The starting design is a 64-residue minibinder that lays helix 2, helix 4 and a loop against the strands and loops of a copper-binding protein from Burkholderiales.

Target sequence: MKWVFAFLLCGVSMGTVQAHNHAHSHGAGHEAAAPAATDEWVDGEVRKLELAAGKVQLKHGPIKHMDMPPMTMVFHVKEPALLNGLQVGDKLKFRVVREGGKFMVTEIQR

Starting design: SFLEEFEELDEDAKDNYRYFRSLLRKNKITRFTDLDIIRQFKKLLKQDPWDVINLMFDFVKEVQ

Modelled complex:
Amino acid sequence: MKWVFAFLLCGVSMGTVQAHNHAHSHGAGHEAAAPAATDEWVDGEVRKLELAAGKVQLKHGPIKHMDMPPMTMVFHVKEPALLNGLQVGDKLKFRVVREGGKFMVTEIQR
Amino acid sequence: SFLEEFEELDEDAKDNYRYFRSLLRKNKITRFTDLDIIRQFKKLLKQDPWDVINLMFDFVKEVQ
Repeated sequence: MKWVFAFLLCGVSMGTVQAHNHAHSHGAGHEAAAPAATDEWVDGEVRKLELAAGKVQLKHGPIKHMDMPPMTMVFHVKEPALLNGLQVGDKLKFRVVREGGKFMVTEIQR
Repeated sequence: SFLEEFEELDEDAKDNYRYFRSLLRKNKITRFTDLDIIRQFKKLLKQDPWDVINLMFDFVKEVQ
């Protein structure tokens, strides 16, 4: 009956949105964030760059969604442009996913 | 000895070795001794010093 029109709960997407909105009120990236459980920002320091190969070596902090401790390792970048302007020694925050057998950086925040 | 081989690693490599050991344990691969593990790690490191982490995942798949 009256609840039939709680379809504006399609709006449920709105209830869901509320949870999202709350989480996203302080997110740096406001874009339609990838839903792949990649809300985590990871600390990193640039150790080595290989721009032509789209690779960056980062000394990174914990990566909780991957259960990875701090260490230094190589990442591939989703887009080569993510590496523009980076220099060895730069400190940054990044998002990362496991994709195609690689650790793919999807976003960088300086 | 294990200790001698471990002390040859720089700090970044030590961290990577510890991760390799934990990765094997997490995947229930327990048949290797510490000496086996560090020697295997050094083989991987020699194969690709840049990107040893990805080689670890390939190795885990192979020995599972």

Nothing here is measured; every structure and outcome is computed.

On binder helix 2, D12 pairs with target R47 and hydrogen-bonds to T72, while N16 reaches that threonine's backbone. Binder D15 touches target M71, Y19 rests on target M68, P69 and M71, and K26 forms a salt bridge with target D67. The binder's loop residues W50 and D51 lie over target V74. From helix 4, I53, N54 and F57 engage the target patch of M73, R98 and F103.

Step 1. Predicted affinity after Y19F stands below that of the parent sequence. Without its hydroxyl, the ring keeps target P69 and M71 but loses M68. The pose shifts and binder D51 leaves target V74, so the cost may extend beyond the mutated site.

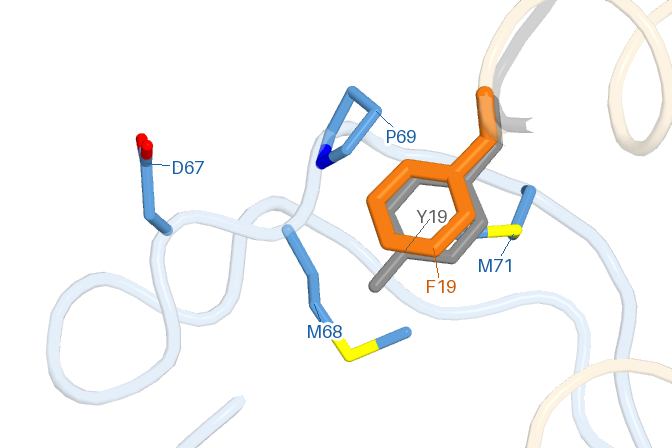
Y19F beside target D67, M68, P69 and M71, with the old side chain gray, the new one orange and target residues blue. Here and below, any dashes link polar atoms that lie close in one sampled model; the text goes by what most predictions agree on, which may be fewer bonds.

Step 2. Versus the parent sequence, I53Y is predicted to bind worse. Tyrosine adds target M68 and M71 to isoleucine's M73 and F103, but the pose moves. Binder D15 gains a salt bridge to target K59, while D12 loses its T72 hydrogen bond, Y19 loses M68 and F57 loses R98. The ring may be too bulky.

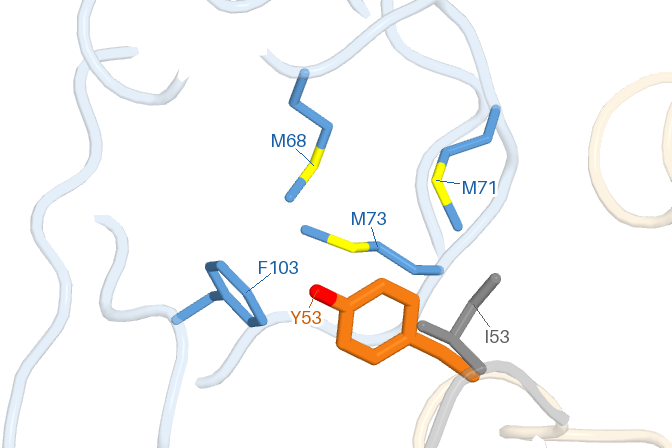
I53Y with target M68, M71, M73 and F103, the old binder laid onto the new pose.

Step 3. Mutation N16S, predicted affinity: down. Asparagine hydrogen-bonds to the backbone of target T72, whereas serine only grazes that residue, probably because it is too short.

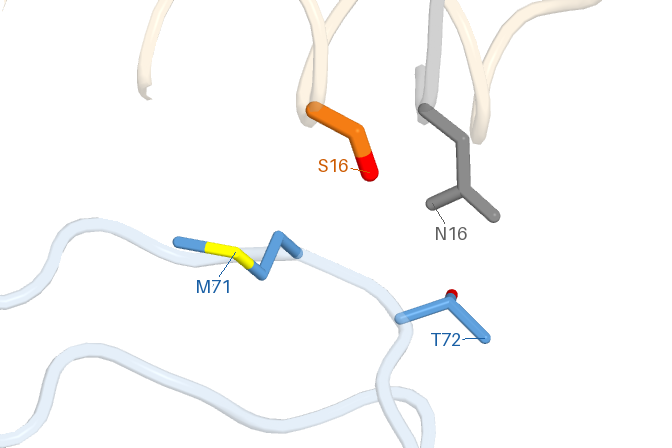
N16S near target M71 and T72.

Step 4. Predicted affinity after K26Q stands far below that of the parent sequence. Neutral glutamine cannot replace the salt bridge to target D67 and finds no lasting partner. The pose shifts and binder W50 loses target E50, suggesting that the charge pair anchors the binder.

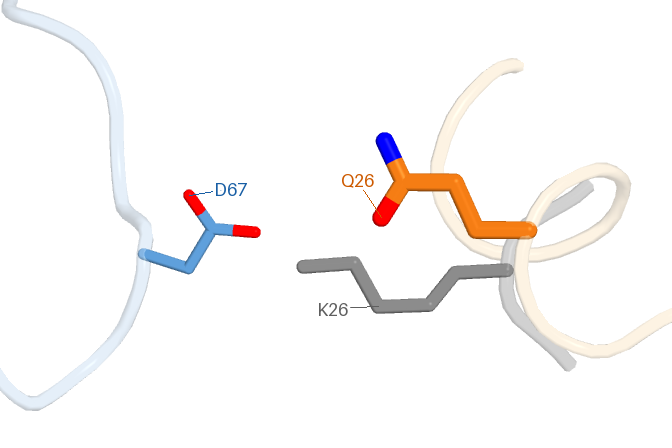
K26Q near target D67.

Step 5. Versus the parent sequence, Y19M+K26H+W50I+N54H is predicted to bind far worse. No reliable pose emerges. The mutations disturb the ring on the target's methionines, the D67 salt bridge, the tryptophan's broad packing and the R98 hydrogen bond together, so none can be blamed alone.

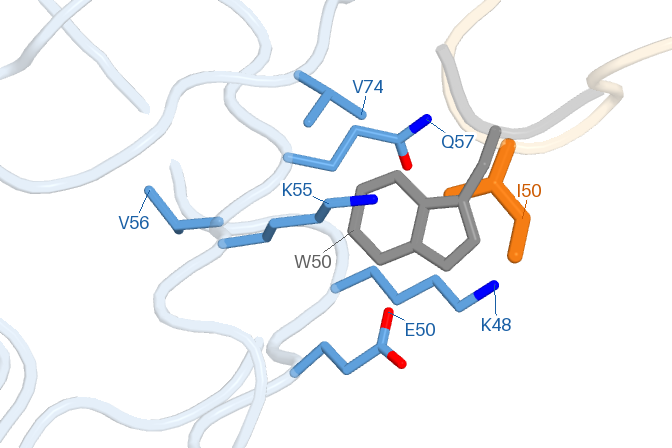
W50I with target K48, E50, K55, V56, Q57 and V74, the variant laid onto the earlier pose.

Step 6. Mutation Y19D, predicted affinity: far down. The binder cannot be placed with confidence. A small carboxylate likely makes a poor substitute for a ring against nonpolar target M68, P69 and M71, especially near acidic D67.

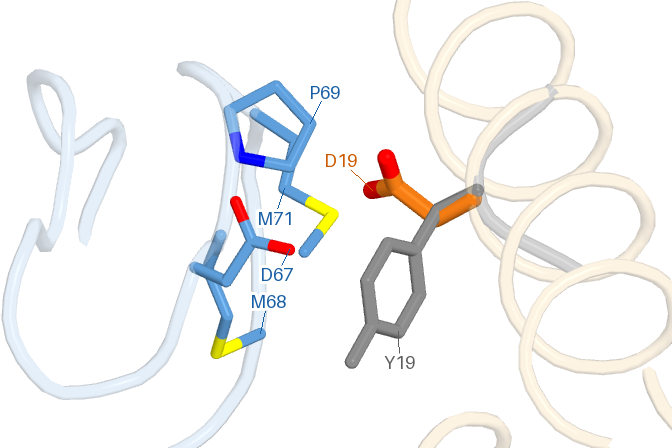
Y19D with target D67, M68, P69 and M71, the variant laid onto the earlier pose.

Step 7. Predicted affinity after D12Y stands below that of the parent sequence. Tyrosine lies against target Q57, T72, M73 and V74 but gives up the R47 salt bridge and T72 hydrogen bond. In the shifted pose, binder K26 and D51 gain hydrogen bonds to target D67 and H76, while W50 loses target Q57 and D51 loses V74. The gains apparently cannot replace aspartate's polar pairing.

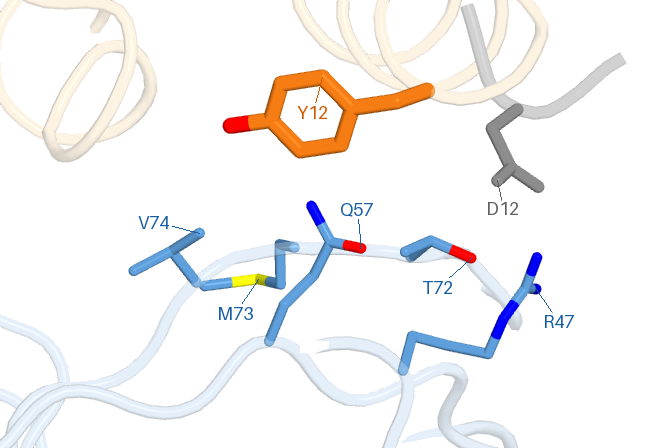
D12Y among target R47, Q57, T72, M73 and V74.

Step 8. Versus the parent sequence, I53V+F57Y+K61E+E62K is predicted to bind better, and it becomes the new parent. All four sit on helix 4. V53 keeps target M73 and F103 and adds M71, Y57 keeps R98 and F103, and positions 61 and 62 stay clear of the target. The pose shifts, and binder K26 gains a hydrogen bond to the target D67 backbone. Smaller valine may let the helix settle, but its contribution is not isolated.

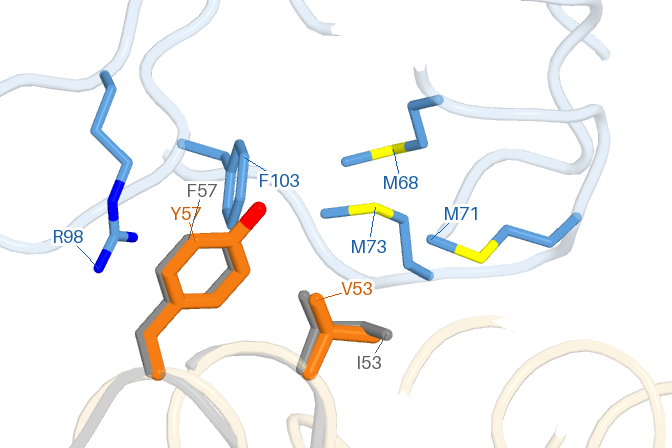
I53V and F57Y with target M68, M71, M73, R98 and F103, the old binder laid onto the new pose.

Step 9. Mutation W50D, predicted affinity: up, so it is carried forward. Tryptophan spreads over target K48, E50, K55, Q57 and V74. Aspartate keeps V74 and forms a salt bridge with K55, which plausibly outweighs the lost packing and the nearby negative charge of target E50. Binder N54 also gains target F103, while D51 loses V74.

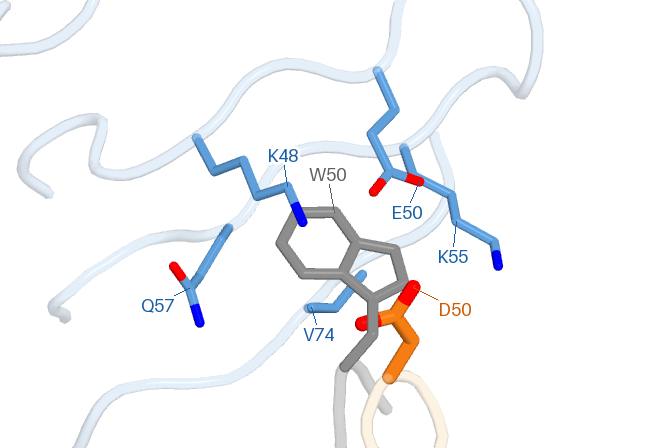
W50D among target K48, E50, K55, Q57 and V74.

Step 10. Predicted affinity after N16P+K28R+D50Y+Y57F stands far below that of the parent sequence. Y50 trades the target K55 salt bridge for Q57 packing and a backbone hydrogen bond with V74. P16 touches target M71, but proline can distort a helix. Binder R28, like the lysine, has no stable partner, and F57 keeps tyrosine's contacts. Hydrogen bonds from binder D12, K26 and N54 disappear. Positions 16 and 50 are likely causes, though neither is isolated.

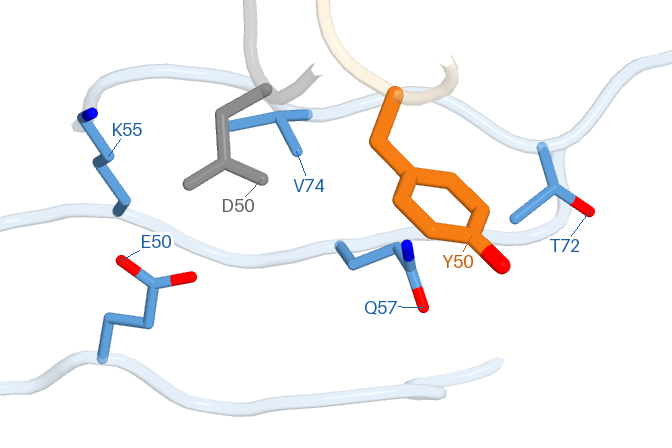
D50Y among target E50, K55, Q57, T72 and V74.

Step 11. Versus the parent sequence, V53F is predicted to bind worse. The ring adds target M68 to valine's M71, M73 and F103, and binder D51 gains a hydrogen bond to target H76. As with tyrosine, extra contact does not pay, which again suggests limited room.

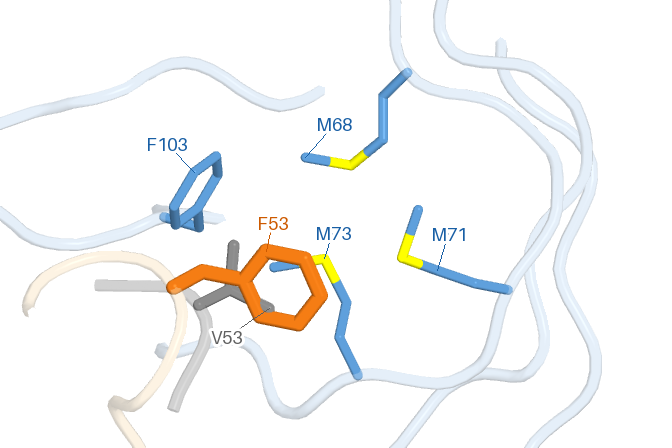
V53F with target M68, M71, M73 and F103.

Step 12. Mutation N16M, predicted affinity: about flat, so the parent stays. In this parent, N16 only brushes target M71 and T72. Methionine reaches target M73, perhaps offsetting binder K26's lost backbone hydrogen bond and V53's lost contact with target M71.

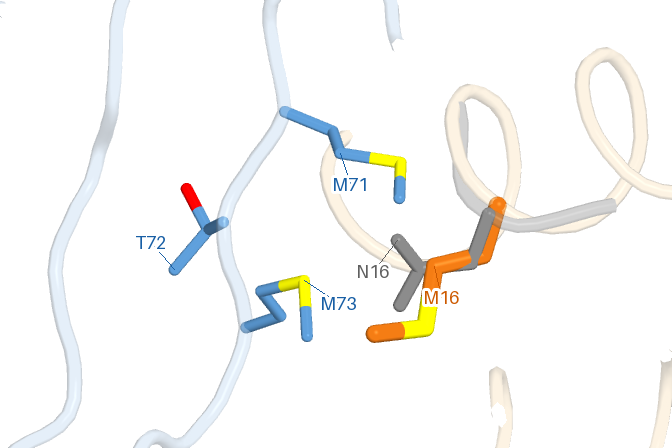
N16M near target M71, T72 and M73.

Step 13. Predicted affinity after Y57F stands about level with that of the parent sequence, which is retained. Both rings rest on target R98 and F103, so the hydroxyl seems dispensable and an unlikely source of the gain in step 8.

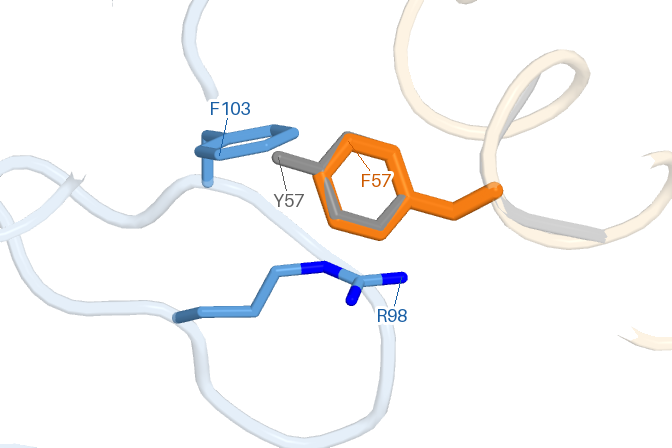
Y57F with target R98 and F103, the old binder laid onto the new pose.

Step 14. Versus the parent sequence, D15L is predicted to bind far worse. Aspartate only skims target M71 here, and leucine only skims P70. These contacts do not explain so large a drop.

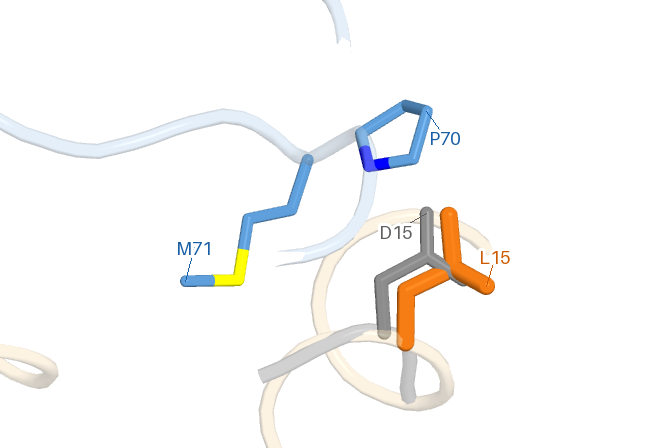
D15L near target P70 and M71.

Step 15. Mutation V53K, predicted affinity: far down. No dependable pose is found. Lysine would put a charge where valine meets target M71, M73 and F103, a nonpolar patch with little to compensate for burying it.

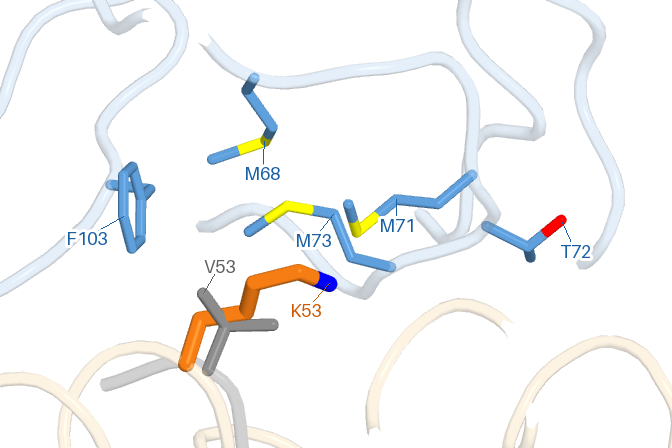
V53K with target M68, M71, T72, M73 and F103.

Step 16. Predicted affinity after Y57N stands roughly level with that of the parent sequence, which stays. Asparagine hardly reaches target R98 and F103, so the ring's packing there appears to contribute little.

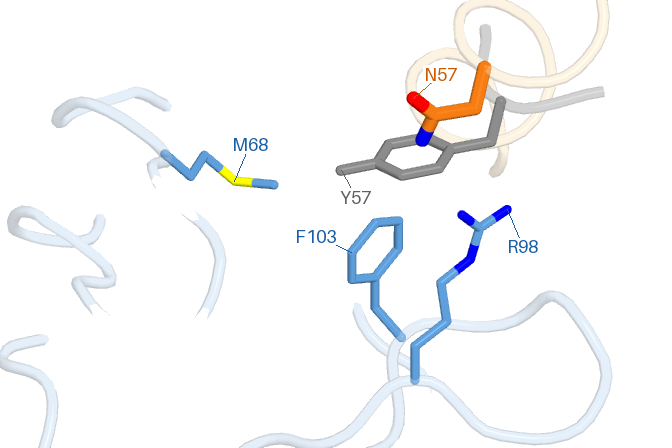
Y57N near target M68, R98 and F103.

Step 17. Versus the parent sequence, Y19F is predicted to bind better, and it is kept. Unlike in step 1, phenylalanine holds all of target M68, P69 and M71. With packing preserved, the less polar ring may suit this patch better. The opposite outcomes suggest that the effect depends on the intervening mutations.

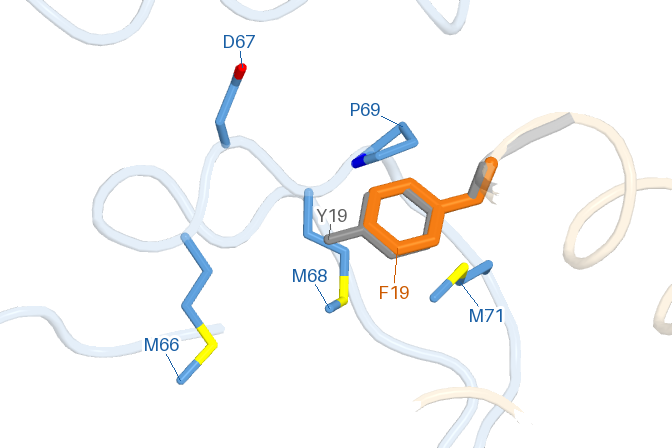
Y19F with target M66, D67, M68, P69 and M71.

The best design overall carries Y19F+W50D+I53V+F57Y+K61E+E62K and is predicted to bind far better than the start, with a confidently modelled interface.

Final design: SFLEEFEELDEDAKDNYRFFRSLLRKNKITRFTDLDIIRQFKKLLKQDPDDVVNLMYDFVEKVQ

Here binder N16 hydrogen-bonds to the target T72 backbone, and N54 to target R98 and the G101 backbone. Binder D58 also pairs with target R98, and R18 rests on target W3.

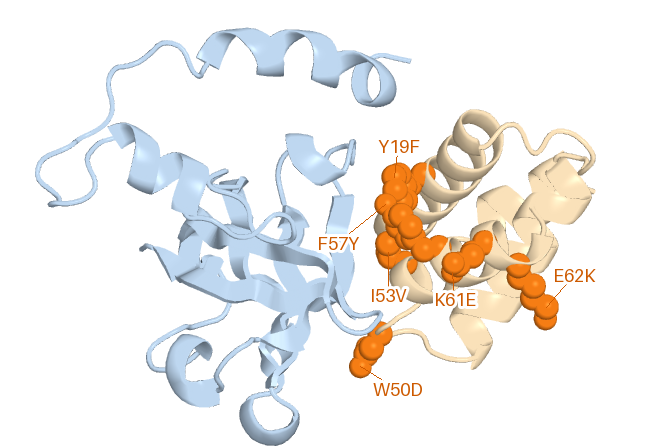
The final complex, target pale blue and binder pale orange, with side chains that differ from the start as orange spheres.

For this target, the predictions favor a nonpolar center flanked by complementary charges. In the center, binder position 19 needs a ring against target M68, P69 and M71, with phenylalanine preferred only in the later background. Position 53 needs a compact aliphatic side chain against target M71, M73 and F103. Around them, the favored pairs are binder D12 with target R47, binder K26 with target D67, and binder D50 with target K55. Binder position 57 is tolerant, and position 16 accepts asparagine or methionine, though serine costs predicted affinity in the starting design. The predictions argue against aspartate at 19, lysine or aromatic bulk at 53, loss of the charge at 12 or 26, and leucine in place of D15.